Client: The target is ribosome silencing factor from Marasmitruncus massiliensis: MNALTAIEKVHAVASMLNNKKAKDITAIEIKDLTTLGDYFIIASGSSSTQVKALCDAVEDGMTSLGFEPLRVEGYQSGMWVVLDYTEIIVHLFYEQTREFYSLERLWADAPKVALKLED
The starting binder is a nanobody: QVQLQESGGGLVQPGGSLRLSCAASGRISSSDYTSWFRQAPGKEREFVAVASFARGKIFYADSVQGRFTVSRDDAKNTVYLQMNSLKPEDTAVYYCAIHRVYPGIILDYYWGQGTQVTVSS

Folding the sequences together gives this model.
Amino acid sequence: MNALTAIEKVHAVASMLNNKKAKDITAIEIKDLTTLGDYFIIASGSSSTQVKALCDAVEDGMTSLGFEPLRVEGYQSGMWVVLDYTEIIVHLFYEQTREFYSLERLWADAPKVALKLED
Amino acid sequence: QVQLQESGGGLVQPGGSLRLSCAASGRISSSDYTSWFRQAPGKEREFVAVASFARGKIFYADSVQGRFTVSRDDAKNTVYLQMNSLKPEDTAVYYCAIHRVYPGIILDYYWGQGTQVTVSS
């Protein structure tokens, strides 16, 4: 089904990440600030292995919803992995380097999306 | 757009030192992140260090903290990894990488070909 809006995709991806125990899942709206996409979804893993597993989970979940990424970058590093789904861009960090990269500082003015995530 | 070549690897005894160099064919911006990774046979590629020279900050993996140092020579367009107090578990192929970030957070990785470091008695 290709009827999902960008915000519906944000919530689906956030749920996929939550189910795999990602940490600090944050979504921000960027559509009025850049032409790169409409939303960032940002999350952390506790190890490079978990970051790769989170990437795999998002790809598998999005494929089952009928969506493929335009590109996936940084997978081999496990430190900062990007999945580009055009309207939404997923950022997965090793938790100890997330603050070092300072992605959220660059986008501090972006509105946050309220996420309702359950254990 | 950027090509990277590591050098300086070799065979060294435990407790010894090596300095790896990463020469770039294209310009390395001060806003680029430069990093080192390593991969031992049969293992996944492992993070070693990442530097932001624009911010003057370097983050090291716990396993190398206090023993390894990252530096840069802007005139030579080269990044270095100084490895001291080497241990057998440091044996790996070492890769340098440039992590370029653009406004709007476009992540591009440029990887070198790797240089072998062997720490053996």
Where do they meet?

Consultant: Numbering each chain sequentially, binder CDR1 and CDR2 face the target helix bearing Phe100 and Tyr101. CDR3 lies across target strands around Trp80, and the framework meets target Ser77 and Met79. Every structure and binding outcome here is computed, with nothing measured.

Client: Round one makes two binder swaps, Tyr33→Lys and Gly104→Glu. Tyr33 packs against target Phe100 and Tyr101, hydrogen-bonding to the latter's backbone; Gly104 grazes target Leu36, Phe40 and Trp107. What are they likely to do to binding?

Consultant: Likely diminish it, so the start remains the current lead. The variant has no reliable pose, though placing charges beside greasy patches is a plausible cause.

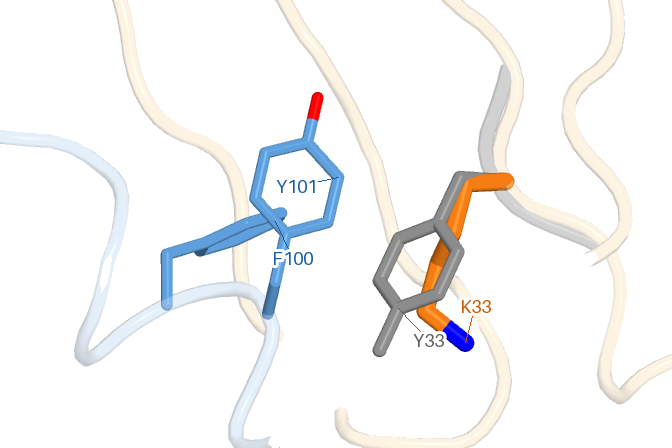
Tyr33→Lys overlaid on the earlier pose by target Phe100 and Tyr101, with the old side chain gray, the new orange and target residues blue. Here and below, any dashes link polar atoms that lie close in one sampled model; the text follows the consensus of the predictions, so the two can differ.

Client: Next, Pro103→Gly and Leu107→Val. Pro103 brushes target Leu36; Leu107 packs on target Trp80 and Val82, its backbone bonding to Arg71. Say these would impair recognition. True?

Consultant: Not true; predicted recognition improves greatly, making this the current lead. Both new residues touch only lightly, while binder Ile105 shifts from target His91, Leu103 and Trp107 toward Leu36 and Ile89. A more flexible loop may settle better, but the contacts don't explain the gain.

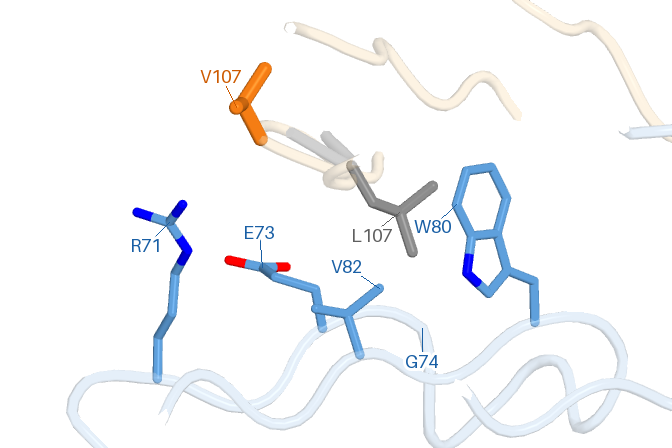
Leu107→Val near target Arg71, Glu73, Trp80 and Val82.

Client: Tyr33 rests on target Phe100 and Tyr101, and binder His99 packs against and hydrogen-bonds to Tyr101. Is binding preserved, improved or reduced following Tyr33→Leu and His99→Val?

Consultant: Sharply reduced in the prediction, so neither is kept. Both new residues reach target Trp80, but position 33 leaves Phe100, and binder Arg55 loses its bond to that residue's backbone. Leucine may cover the helix less well than an aromatic ring.

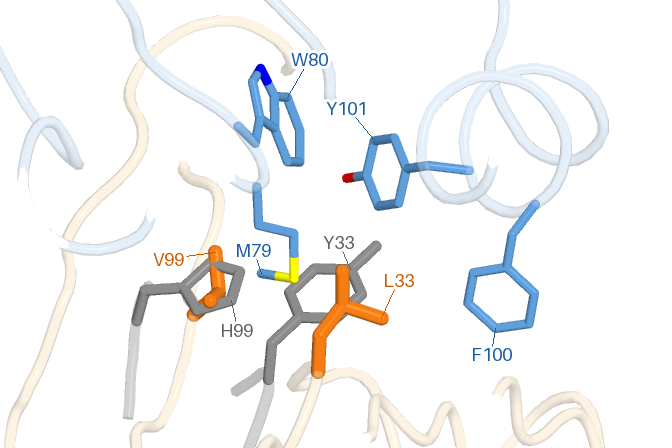
Tyr33→Leu and His99→Val among target Trp80, Phe100 and Tyr101.

Client: Now His99→Val comes with Asp108→Arg. His99 engages target Tyr101, and Asp108 has no stable contact. How should this variant rank against the current lead?

Consultant: Far above it in predicted binding, so both carry forward. Val99 packs on target Trp80, as does binder Tyr33, which also regains its bond to Tyr101's backbone. Arg108 lies against target Arg71 despite their like charges, something flat guanidinium groups can tolerate. Val99 appears in both rounds, which suggests Leu33 was the earlier problem, though neither swap here is isolated.

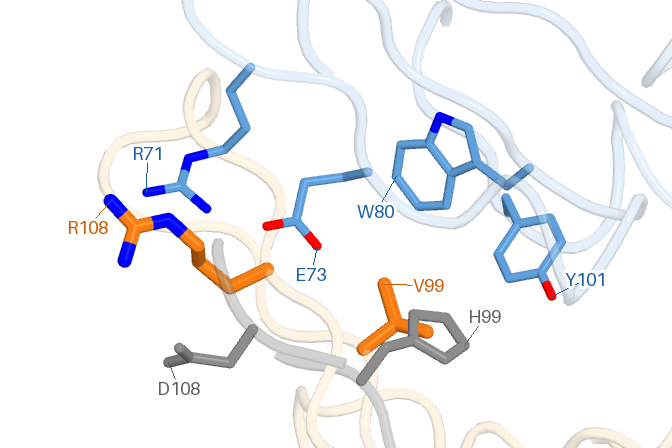
His99→Val and Asp108→Arg beside target Arg71, Glu73, Trp80 and Tyr101.

Client: Gly104's backbone now bonds to target Trp107, and binder Val107 packs on target Trp80 and Val82. What are Gly104→Arg and Val107→Thr likely to do?

Consultant: Likely weaken binding severely; the lead stands. Arg104 packs on target Trp107 and bonds to Leu106's backbone, but glycine's hydrogen bond is gone. Thr107 keeps target Val82 and adds a backbone bond to Arg71, yet leaves Trp80. Bulk at 104 or polarity at 107 could be responsible.

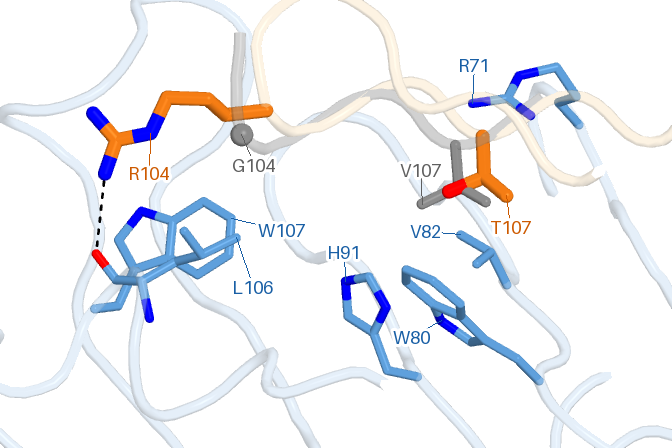
Gly104→Arg and Val107→Thr with target Arg71, Trp80, Val82, Leu106 and Trp107.

Client: Arg108 leans on target Arg71. Tyr109 packs along target Glu73, Gly74 and Ser77, hydrogen-bonding to Glu73, Ser77 and Trp80's backbone. Would Arg108→Lys with Tyr109→Thr impair recognition?

Consultant: Yes, heavily in the model, and both are dropped. Lys108 only skims target Glu73, and Thr109 skims Glu73 and Gly74. Threonine is probably too short to reproduce tyrosine's network, and lysine lacks arginine's flat face.

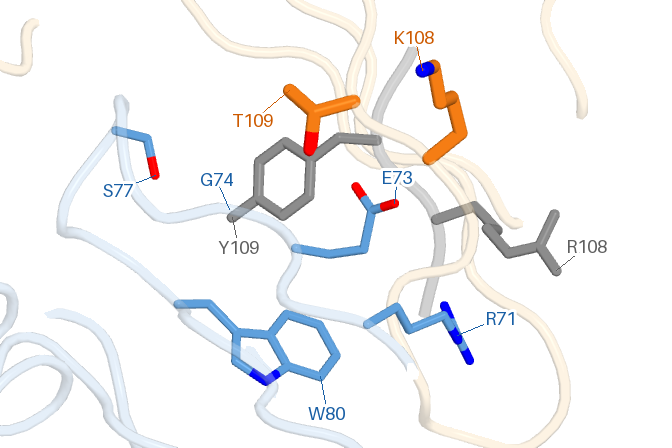
Arg108→Lys and Tyr109→Thr facing target Arg71, Glu73, Gly74, Ser77 and Trp80.

Client: Ala51 and Ile58, in CDR2, hardly touch target Phe100. Do Ala51→Gly and Ile58→Leu preserve, improve or reduce binding?

Consultant: They reduce predicted binding greatly, leaving the lead unchanged. Their own contacts remain marginal, but binder Ser52 and Arg55 lose hold of target Phe100, and Gly104 loses its bond to target Trp107. The original residues may support the loop's shape.

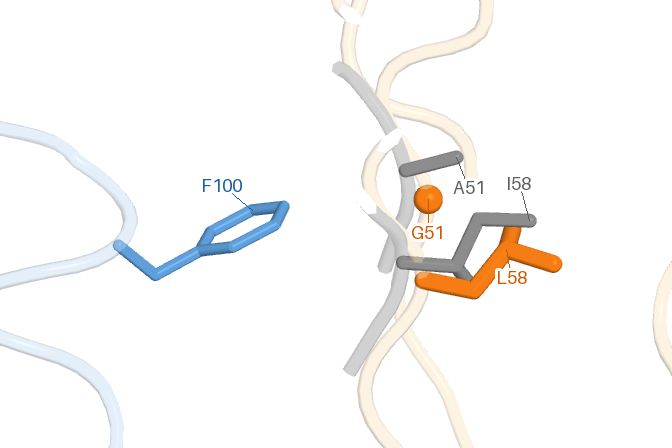
Ala51→Gly and Ile58→Leu near target Phe100.

Client: Phe59 packs on target Thr97 and Phe100, and Tyr109 holds its network around target Ser77. Where should Phe59→Ile with Tyr109→His rank?

Consultant: Far below the current lead, as modelled, so it is discarded. Ile59 keeps target Phe100 but loses Thr97. His109 retains the bonds to target Glu73 and Trp80 but misses Ser77. Both replacements seem to lack reach.

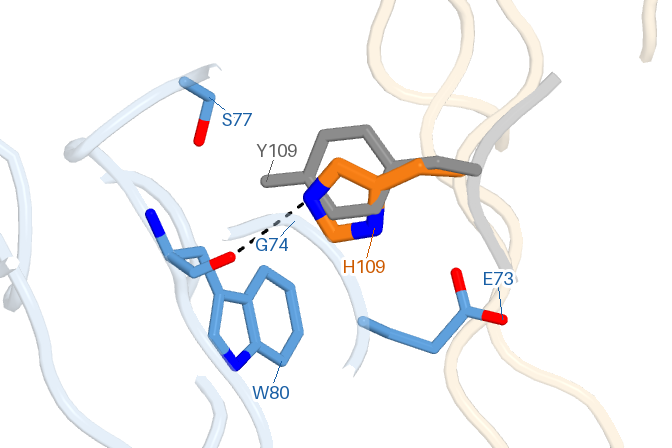
Tyr109→His beside target Glu73, Gly74, Ser77 and Trp80.

Client: Then Phe59→Gly, removing the ring on target Thr97 and Phe100, and Ile106→Phe, where isoleucine just brushes target Leu36. What is the likely effect?

Consultant: Much weaker predicted binding; the lead stays. Phe106 gains packing on target Leu36, Asp84 and Ile89, while Gly59 scarcely meets Phe100. Losing helix coverage may outweigh that gain, or the new ring may itself fit poorly.

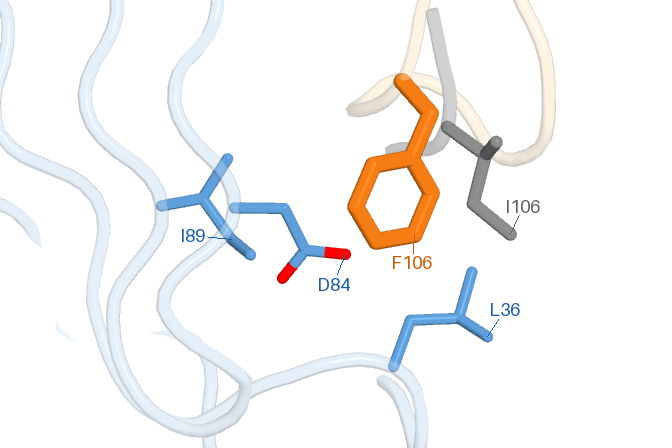
Ile106→Phe against target Leu36, Asp84 and Ile89.

Client: Gly103 grazes target Trp107, and Tyr109 bonds to target Glu73, Ser77 and Trp80. Suppose I say Gly103→Phe with Tyr109→Leu would impair recognition. True?

Consultant: True, with a large predicted loss, so neither stays. Phe103 finds target Leu36. Leu109 keeps target Glu73 and Gly74 but loses Ser77 and the Trp80 bond, suggesting that greasy bulk alone cannot replace tyrosine.

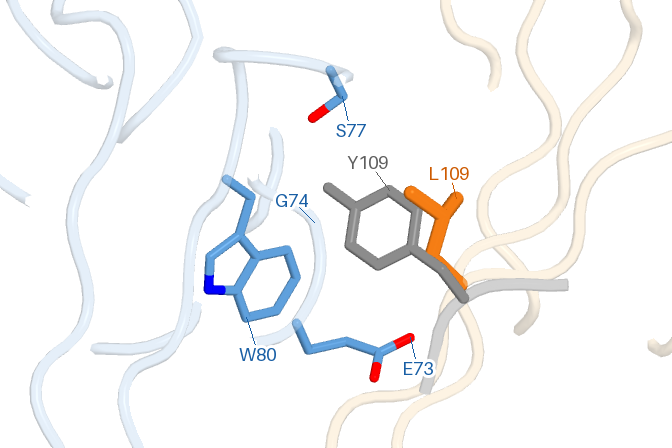
Tyr109→Leu alongside target Glu73, Gly74, Ser77 and Trp80.

Client: Ala51 lightly meets target Phe100, whose backbone takes a hydrogen bond from Arg55. Is binding preserved, improved or reduced after Ala51→Tyr and Arg55→Leu?

Consultant: Markedly reduced, by the prediction, and the lead holds. Tyr51 finds no lasting contact, and Leu55 moves to target Ser102 and Arg105. Binder Ser52 picks up a bond to target Phe100's backbone, but it and Tyr33 stop packing there, so the grip on that ring probably loosens.

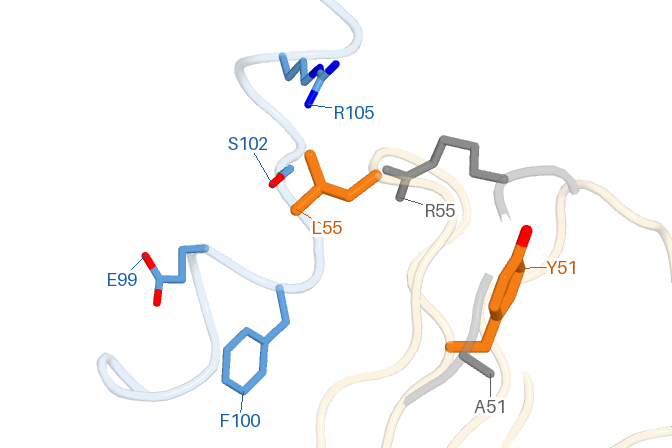
Ala51→Tyr and Arg55→Leu near target Phe100, Ser102 and Arg105, with the old binder overlaid on the new pose.

Client: Lys57 packs on target Phe100, and Ile105 on target Thr34, Leu36, Phe40 and Trp107. How should Lys57→Arg with Ile105→Val rank?

Consultant: Above the current lead in predicted binding, and it takes over. Arg57 still packs on target Phe100, and Val105 keeps all but Thr34. Arginine may suit the ring, or valine the pocket, but such similar contacts leave the reason open.

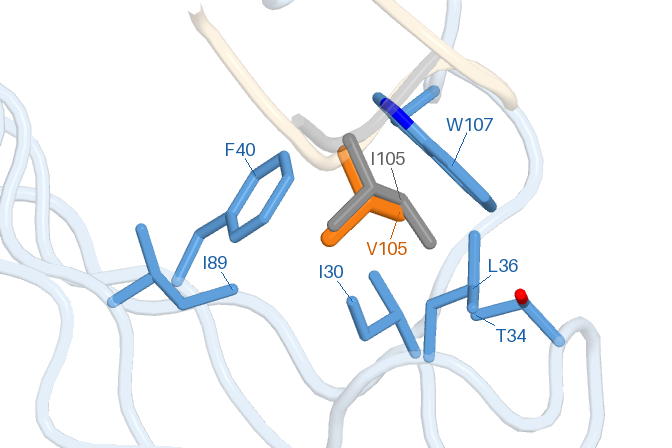
Ile105→Val among target Thr34, Leu36, Phe40 and Trp107.

Client: What are Arg55→Asp and Val107→Leu likely to do? Arg55 bonds to target Phe100's backbone, and Val107 sits on target Trp80 and Val82.

Consultant: Likely diminish binding, so they aren't retained. Asp55 loses contact, though binder Arg57 takes over its bond. Leu107 trades its packing for a backbone bond to target Arg71, and binder Val99 leaves Trp80. Poorer coverage of that tryptophan may contribute.

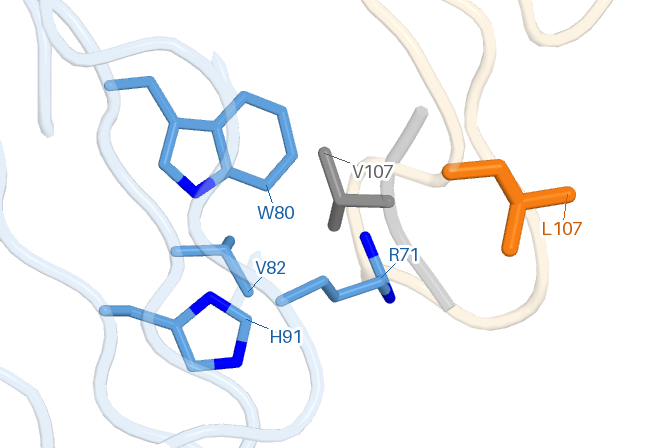
Val107→Leu near target Arg71, Trp80 and Val82.

Client: Tyr33 spans target Trp80, Phe100 and Tyr101, while Tyr109 bonds to target Glu73, Ser77 and Trp80. Would Tyr33→Ser with Tyr109→Phe impair recognition?

Consultant: Yes, predicted recognition falls, and the lead is unchanged. Ser33 keeps only packing on target Tyr101. Phe109 fills tyrosine's place and keeps the backbone bond to target Glu73, but the Ser77 and Trp80 bonds vanish. The preserved ring may be why this loss is milder than in earlier rounds changing 109.

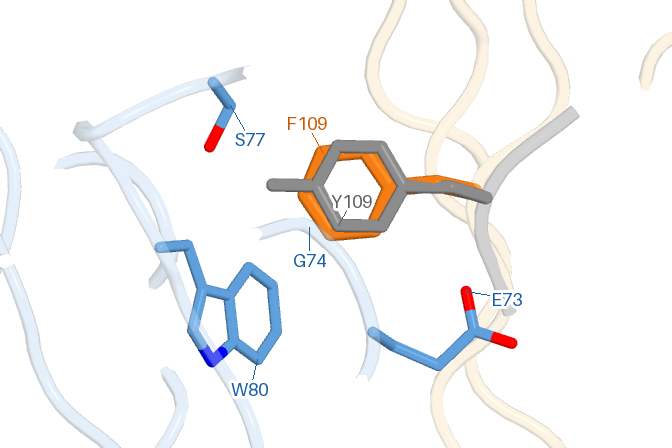
Tyr109→Phe against target Glu73, Gly74, Ser77 and Trp80.

Client: Val50 packs on target Phe100 and Tyr101, and Arg55 bonds to Phe100's backbone. Following Val50→Leu and Arg55→Asn, is binding preserved, improved or reduced?

Consultant: Steeply reduced in the model; both are set aside. Leu50 adds target Thr97, but Asn55 makes no consistent contact. Asparagine is probably too short for arginine's bond, and leucine could also crowd the helix.

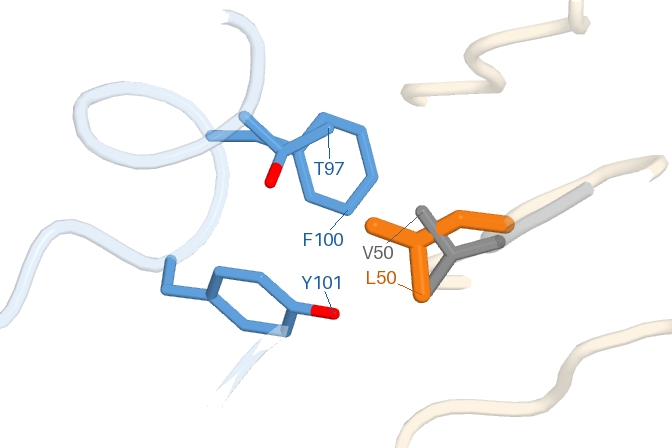
Val50→Leu by target Thr97, Phe100 and Tyr101.

Client: Arg108 lies on target Arg71 and now forms a salt bridge with Glu73; Tyr109 keeps its network around target Ser77. Where should Arg108→Lys with Tyr109→Asp rank?

Consultant: Far below the current lead in expected binding, so it isn't adopted. Lys108 keeps the salt bridge but leaves target Arg71, and Asp109 merely grazes Gly74. Binder Tyr33 and Val99 come off target Trp80, and binder Glu44 loses its salt bridge to target Lys52. A short acid near target Glu73 seems a poor substitute for tyrosine.

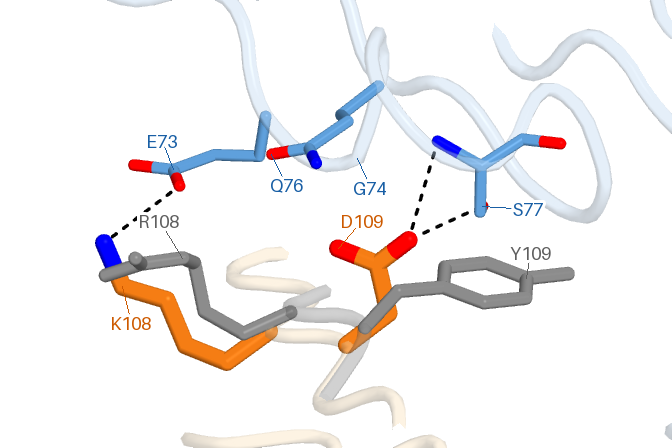
Arg108→Lys and Tyr109→Asp near target Glu73, Gly74 and Ser77, with the old binder overlaid on the new pose.

Client: Which design is best overall?

Consultant: The one carrying Lys57→Arg, His99→Val, Pro103→Gly, Ile105→Val, Leu107→Val and Asp108→Arg. It has a confidently modelled interface and is predicted to bind far better than the start: QVQLQESGGGLVQPGGSLRLSCAASGRISSSDYTSWFRQAPGKEREFVAVASFARGRIFYADSVQGRFTVSRDDAKNTVYLQMNSLKPEDTAVYYCAIVRVYGGVIVRYYWGQGTQVTVSS

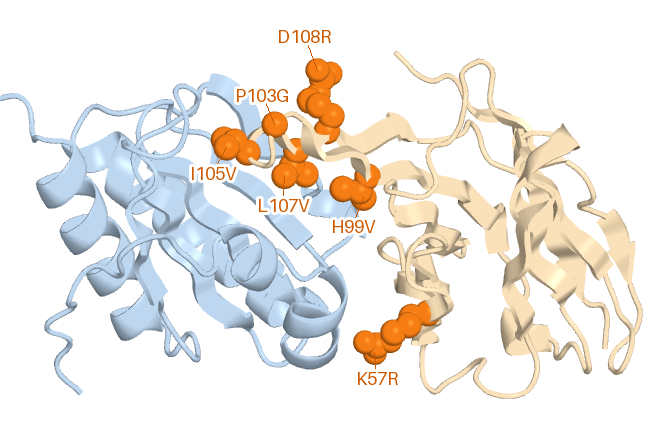
The final complex, with the target pale blue, the binder pale orange and side chains differing from the start as orange spheres.

Client: What does this target want from a binder?

Consultant: The predictions favor covering target Phe100 and Tyr101 with aromatics at binder 33 and 59 and valine at 50, flanked by Arg57 and the hydrogen-bonding Arg55. They favor compact hydrophobic side chains in CDR3: valines at 99, 101 and 107 around target Trp80, and at 105 against target Leu36, Phe40 and Trp107, preceded by glycines at 103 and 104. Binder Arg108 suits target Arg71 and Glu73, while Tyr109 offers both a ring and a hydroxyl near target Ser77. Framework Phe37 and Phe47 cover target Met79, and Glu44 pairs with target Lys52.

They disfavor replacing either key tyrosine, shrinking 55 or 59, putting large charged residues at 104, and disturbing Ala51. Since the swaps all come in pairs, each single-position preference remains an inference.